The target is the Suppressor of forked domain-containing protein from Emiliania huxleyi.

Target sequence: MTFALLVSRVVDLEQQGRDPVQLRQALEALLDRYPLCFGYWKRRAELELAAADEPAAVAVYERAVVPCAYSVEMWTLYCAHAARHWADEPERVRGLFERALQYVGSDYAADGIWD

Starting binder: MRRRRRELLRLLRILQREINEADDVVLDPKSSKRERERAERRFERLYQEYRRVERELEREEAR

All structures here are computed rather than measured, so read every effect on binding as a prediction.

## Step 1: L9E, F43I

Binder L9 rests on target Y70, and binder F43 on target F3, Y34 and C37. What happens with L9E and F43I?

The pair is predicted to strengthen binding and becomes the parent, the design on which further mutations are made. E9 keeps Y70 and I43 keeps only F3, while binder I19 gains target L36. A large ring at 43 seems unnecessary, though neither mutation is tested alone.

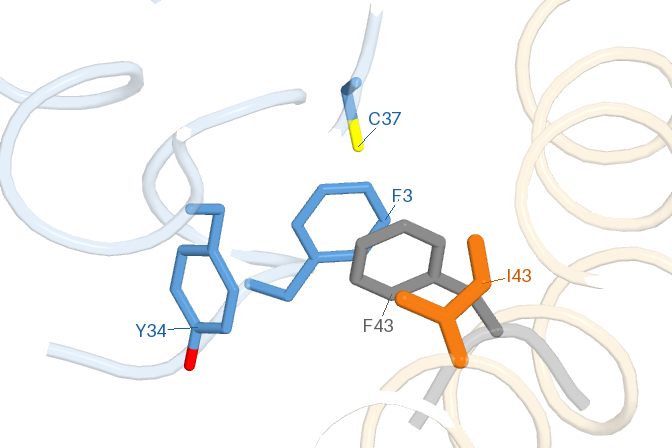
F43I beside target F3, Y34 and C37, with the old side chain gray, the new one orange and target residues blue. These views use one predicted model apiece and draw its polar contacts as dashes; only those that persist from model to model count as bonds in the text.

## Step 2: D23M

Binder D23 touches target C37 and hydrogen-bonds to target Y40. How does D23M fare?

It scores below the parent and is dropped. Methionine touches both residues and adds target F3, but loses the hydrogen bond, which probably matters more than the extra packing.

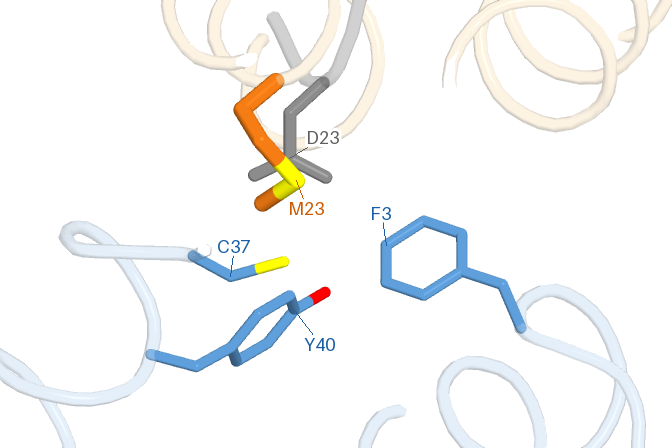
D23M with target F3, C37 and Y40.

## Step 3: E9D, L12M, R17V, N20H

Binder E9 and L12 lie against target Y70, R17 grazes target D107, and N20 hydrogen-bonds to target E73. What do E9D, L12M, R17V and N20H do together?

They are predicted to be severely damaging, so the parent stays. The model cannot place this binder reliably, leaving no contacts to explain why.

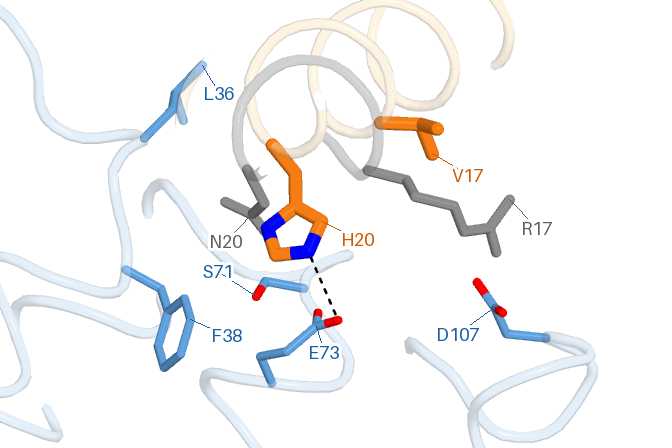
N20H and R17V near target F38, S71, E73 and D107.

## Step 4: L12A, L27S, L57I

Binder L12 meets target Y70, L27 meets target Y40, and L57 only brushes Y70. How much do L12A, L27S and L57I matter?

The set is predicted to be tolerated, with no clear gain, and is not kept. A12 still reaches Y70 and I57 now leans on it, while S27 nearly leaves Y40. Gains and losses may cancel.

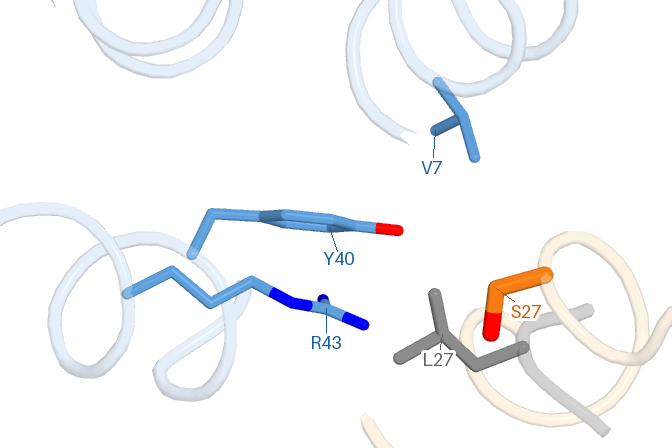
L27S with target V7, Y40 and R43.

## Step 5: Y47H

On the binder's second helix, Y47 lies against target Y34 and L36, hydrogen-bonding to the backbone of both. What follows from Y47H?

It is predicted to boost binding and is carried forward. H47 still touches both and retains the L36 bond, while binder R51 gains a bond to the backbone of target R33. The smaller polar ring may fit this loop more comfortably.

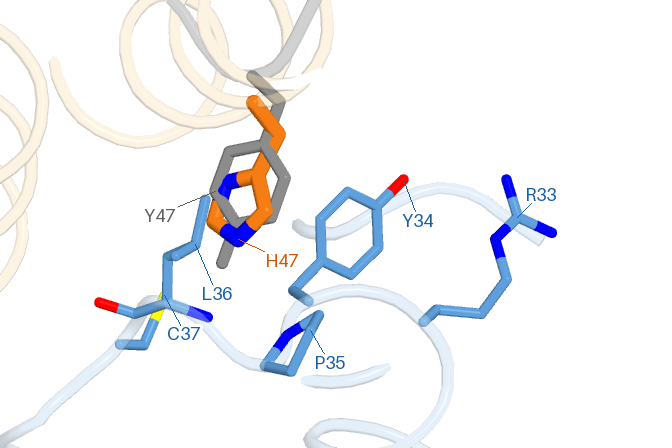
Y47H along target R33, Y34, P35, L36 and C37.

## Step 6: Q16W, D23L, L27W, H47Y

Binder Q16 and H47 hydrogen-bond to the target backbone at L36, D23 does so at G39, and L27 covers target G39 and Y40. How do Q16W, D23L, L27W and H47Y compare?

By the model, this variant is far less likely to bind, and it is discarded. No dependable arrangement emerges; lost polar groups and crowding by the tryptophans are both possible causes.

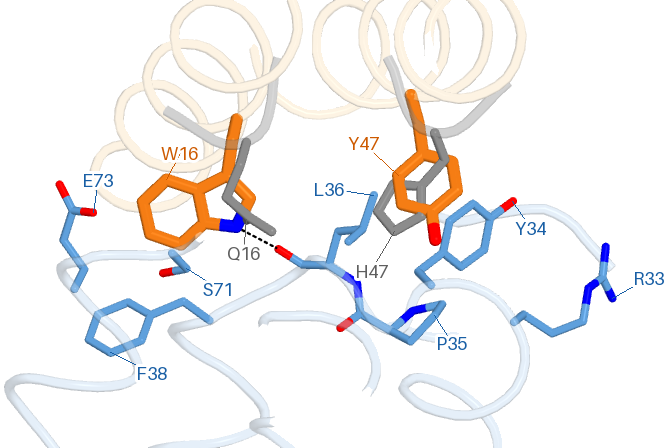
Q16W and H47Y near target Y34, L36, F38 and S71.

## Step 7: R13E, L57E

Binder R13 rests on target Y70 and hydrogen-bonds to the backbone of target Y103, while L57 skims Y70. What comes of R13E and L57E?

They score far below the parent, which remains. E13 keeps Y70 without the Y103 bond, and E57 holds no lasting contact. The lost bond or the added negative charge could be responsible.

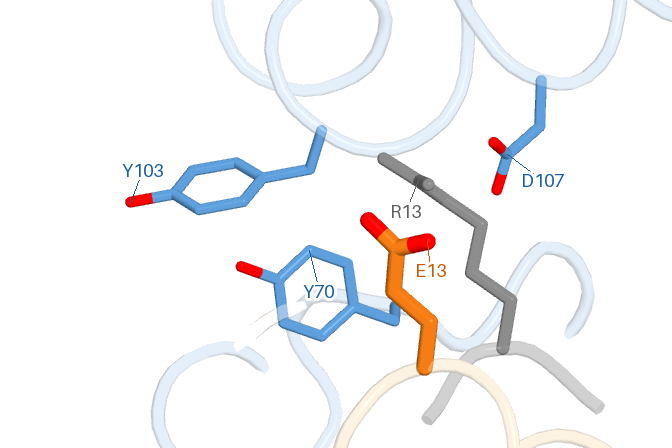
R13E with target Y70, Y103 and D107.

## Step 8: E9M, R13Y, R17I, L27F

Binder E9 grazes target Y70, R13 reaches target Y70 and Y103, R17 has no steady partner, and L27 covers target G39 and Y40. What about E9M, R13Y, R17I and L27F?

They are predicted to weaken binding greatly and are set aside. F27 adds target R43, but Y13 keeps only Y70, and M9 and I17 gain nothing. Losing the Y103 bond may contribute.

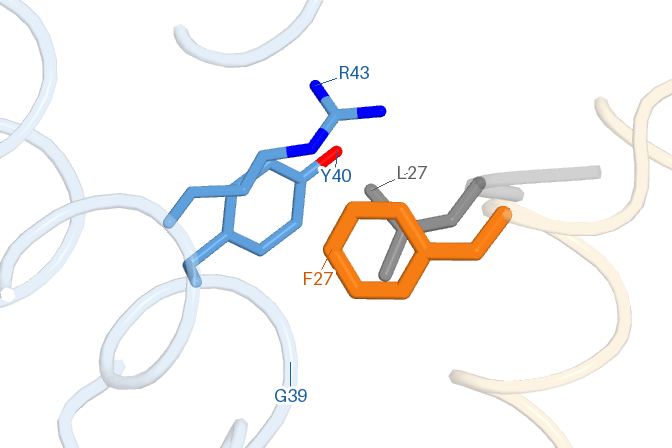
L27F with target G39, Y40 and R43.

## Step 9: R13A

Given binder R13's contacts with target Y70 and Y103, what does R13A do alone?

It is predicted to diminish binding, and arginine stays. Alanine touches Y70 but loses the Y103 bond, suggesting that arginine's long polar side chain helps in this parent.

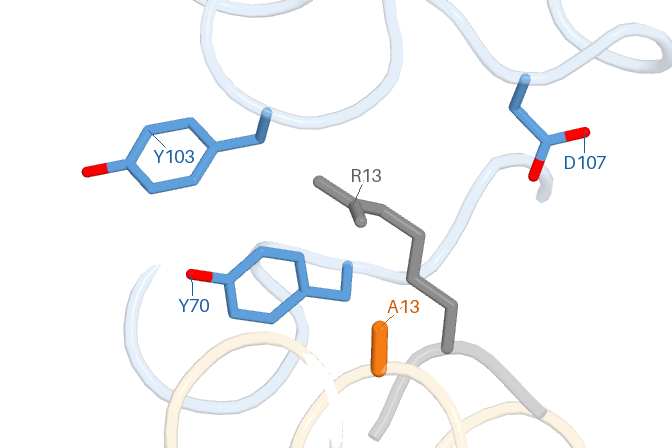
R13A beside target Y70, Y103 and D107.

## Step 10: Q16S, I19F, Y50F, L57I

Binder Q16 hydrogen-bonds to the backbone of target L36, I19 and Y50 press against that leucine, and L57 brushes target Y70. Where do Q16S, I19F, Y50F and L57I lead?

The variant scores far below the parent and is dropped. Its placement is uncertain, so crowding of L36 by the larger F19 is only a guess.

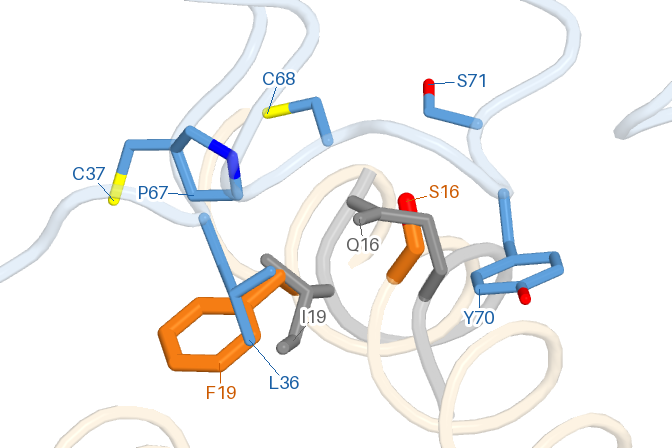
Q16S and I19F near target L36, C37, Y70 and S71.

## Step 11: Q16N

Besides bonding to target L36, binder Q16 touches target Y70 and S71. What happens when Q16N shortens it by one carbon?

The mutation is predicted to be advantageous and joins the parent. N16 keeps the L36 bond and adds one to S71, while binder N20 trades its S71 bond for one to the backbone of target F38. The shorter amide apparently suits the spacing between these loops.

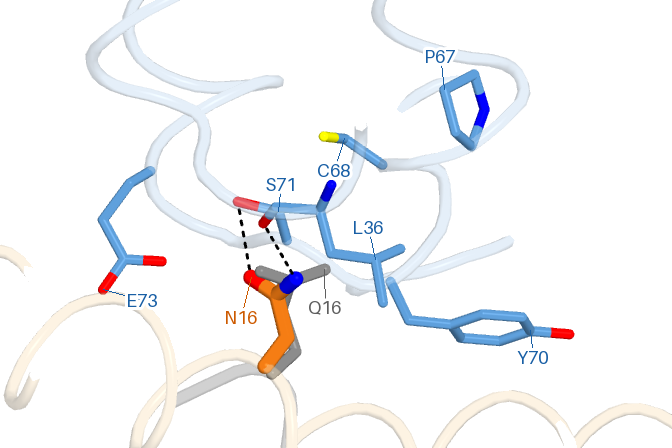
Q16N among target L36, P67, C68, Y70 and S71.

## Step 12: E9Y, N20Y, E40Q, H47A

Binder E9 hydrogen-bonds to target Y70, and N20 to target F38 and E73. Binder E40 meets target F3 and A4, and H47 target Y34 and L36. How do E9Y, N20Y, E40Q and H47A fare?

They are predicted to be highly damaging and are not kept. The model finds no convincing complex; removing the polar groups of N20 and H47 is one plausible cause.

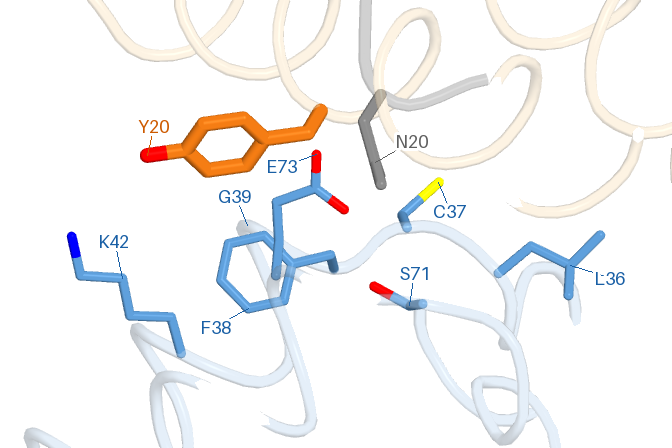
N20Y near target F38, S71 and E73.

## Step 13: L12M, I19V, L27M

Binder L12 contacts target Y70, I19 target L36 and C37, and L27 target Y40. What do L12M, I19V and L27M change?

The result scores above the parent and replaces it. Those contacts persist, M27 adds target G39, and binder H47 and Y50 reach target P35, although binder N16 loses its bonds to target L36 and S71. The smaller V19 may let the helices settle closer, but no single mutation can be credited.

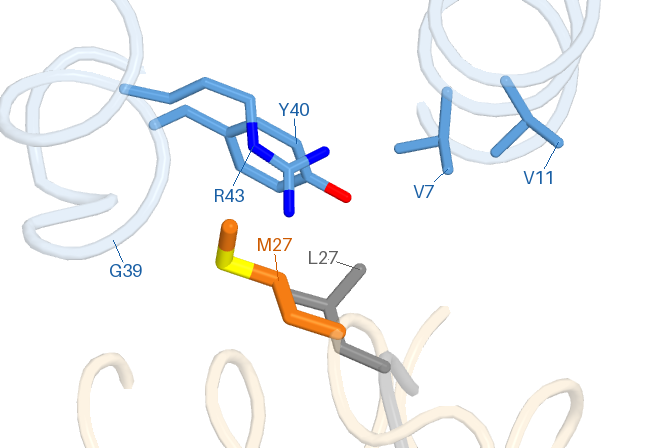
L27M with target V7, G39, Y40 and R43.

## Step 14: M27H, H47V, Y50L

Binder M27 covers target G39 and Y40, while H47 and Y50 hold the target loop from Y34 to L36. What results from M27H, H47V and Y50L?

Predicted binding weakens sharply, so the parent stands. H27 hydrogen-bonds to target Y40 and R43, but V47 keeps only Y34 and L50 only L36. The looser hold on the loop, including H47's lost backbone bond, probably outweighs the gains.

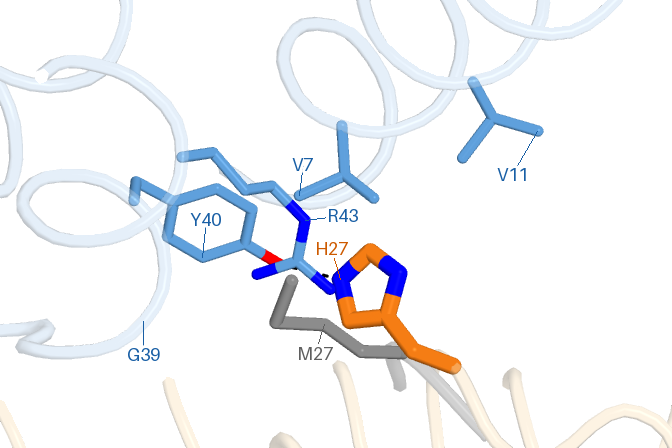
M27H beside target G39, Y40 and R43.

## Step 15: L15E, E40Q, Y50F

Binder L15 skims target L36, E40 meets target F3 and A4, and Y50 rests on target P35 and L36. How do L15E, E40Q and Y50F compare?

The model makes this variant much less likely to bind, and it is dropped. Q40 keeps its partners, F50 trades P35 for target P67, and E15 has no stable contact. These modest shifts explain little, though a charge near nonpolar L36 may be costly.

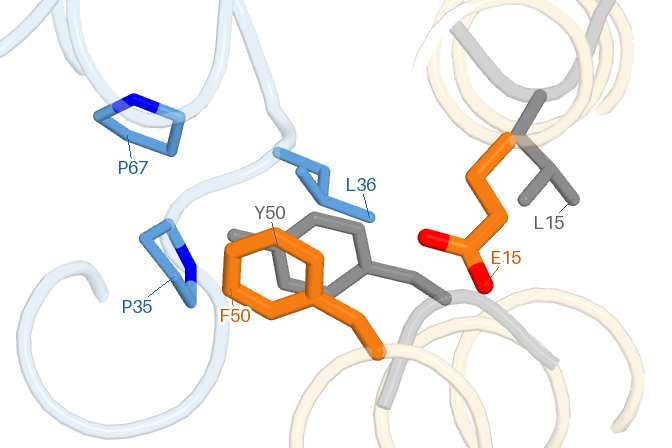
Y50F and L15E with target P35, L36 and P67.

## Step 16: E44I, Y50M, R51T

Binder E44 hydrogen-bonds to target Y34 and the F3 backbone, Y50 touches target P35 and L36, and R51 bonds to the backbone of target R33 despite their like charges. What do E44I, Y50M and R51T bring?

They are predicted to diminish binding greatly and are discarded. I44 merely touches F3, M50 keeps only L36, and T51 leaves R33. Any relief from repulsion seems too small to repay the lost hydrogen bonds.

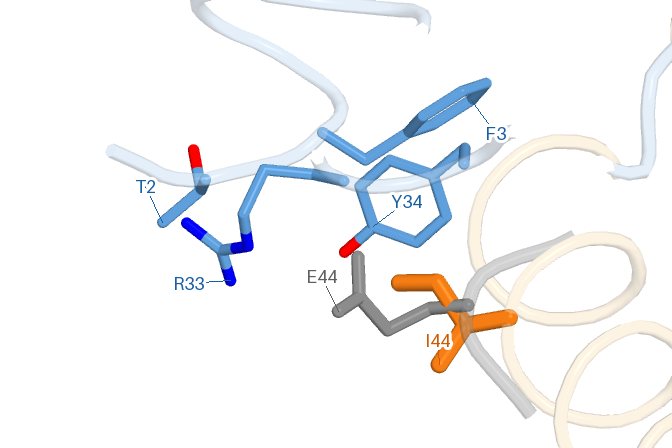
E44I with target T2, F3, R33 and Y34.

## Step 17: R13E, N20G, D23E, M27L

Binder R13 contacts target Y70 and Y103 and forms a salt bridge with target D107. Binder N20 hydrogen-bonds to target E73 and D23 to the target G39 backbone, while M27 covers G39 and Y40. What happens with R13E, N20G, D23E and M27L?

Together they are predicted to strengthen binding, giving a new parent. E13 keeps only Y70, L27 only Y40, and G20 no lasting partner. However, E23 hydrogen-bonds to the backbone of target F38, G39 and Y40, and binder N16 gains backbone bonds to target P67 and Y70.

The longer acid probably reaches the backbone NH groups exposed at the start of a target helix. That may offset the losses at 13, though D23E is never tested alone.

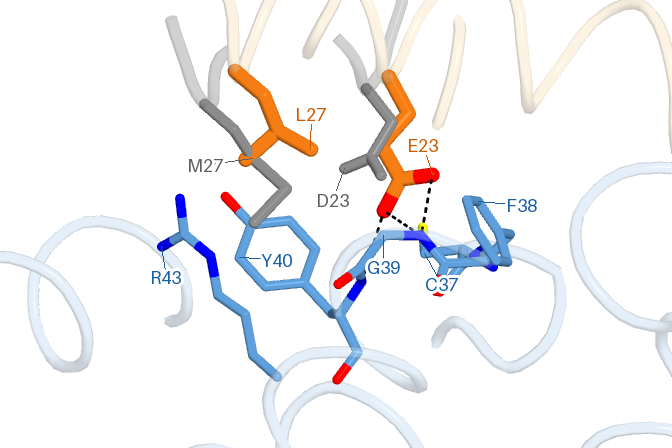
D23E and M27L with target C37, F38, G39, Y40 and R43.

## Step 18: V19Y

Binder V19 sits against target L36 and C37. What is the effect of V19Y?

It scores far below the parent, so valine stays. Tyrosine touches the same residues, but binder N16 loses target C68 and its bonds to target P67 and Y70. The bulky ring probably pushes the helix away from that loop.

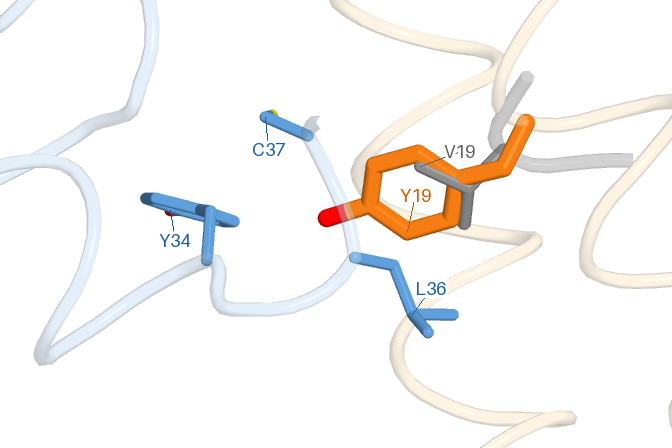
V19Y against target Y34, L36 and C37.

## Step 19: D24S

Binder D24 has no consistent partner on the target. Does D24S make a difference?

It scores about level with the parent and is not adopted. S24 likewise stays clear of the target, which probably explains the tolerance, although binder R51 gains a bond to the backbone of target D32.

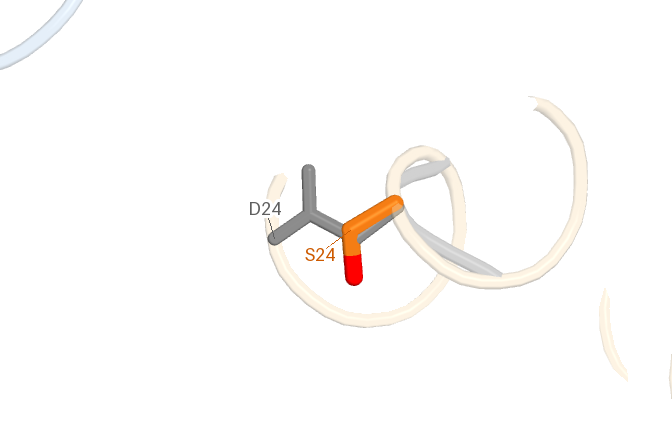
D24S, with no target residue near enough to draw.

## What the predictions favor

The best design comes from step 17 and scores far above the start, with a confidently modelled interface.

Final binder: MRRRRRELERLMEILNREVGEAEDVVLDPKSSKRERERAERRIERLHQEYRRVERELEREEAR

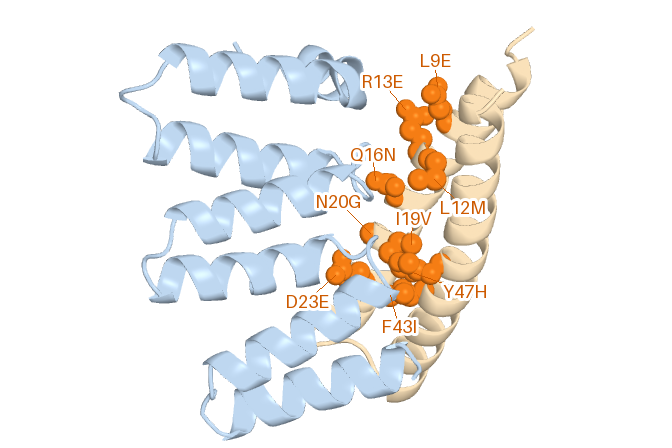
The final complex, with the target pale blue, the binder pale orange and side chains that differ from the start as orange spheres.

On the binder's first helix, the predictions favor polar side chains sized to reach the target backbone: asparagine at 16 for the loop from P67 to S71, and probably glutamate at 23 for F38 to Y40. Between them, a compact nonpolar residue at 19 fits target L36 and C37. Binder M12 and L27 cover target Y70 and Y40, though smaller residues are tolerated there in one combination.

On the second helix, they favor histidine at 47 and retain tyrosine at 50 against target Y34 to L36. Binder E40 and I43 cover target F3, while E44 and R51 supply hydrogen bonds to the target backbone.

The predictions argue against a bulky ring at 19, a nonpolar residue at 23, and combinations that strip hydrogen bonds from 44, 47 or 51. Arginine at 13 beats alanine in one parent but is absent from the best design, so its predicted value must be weighed alongside the other mutations.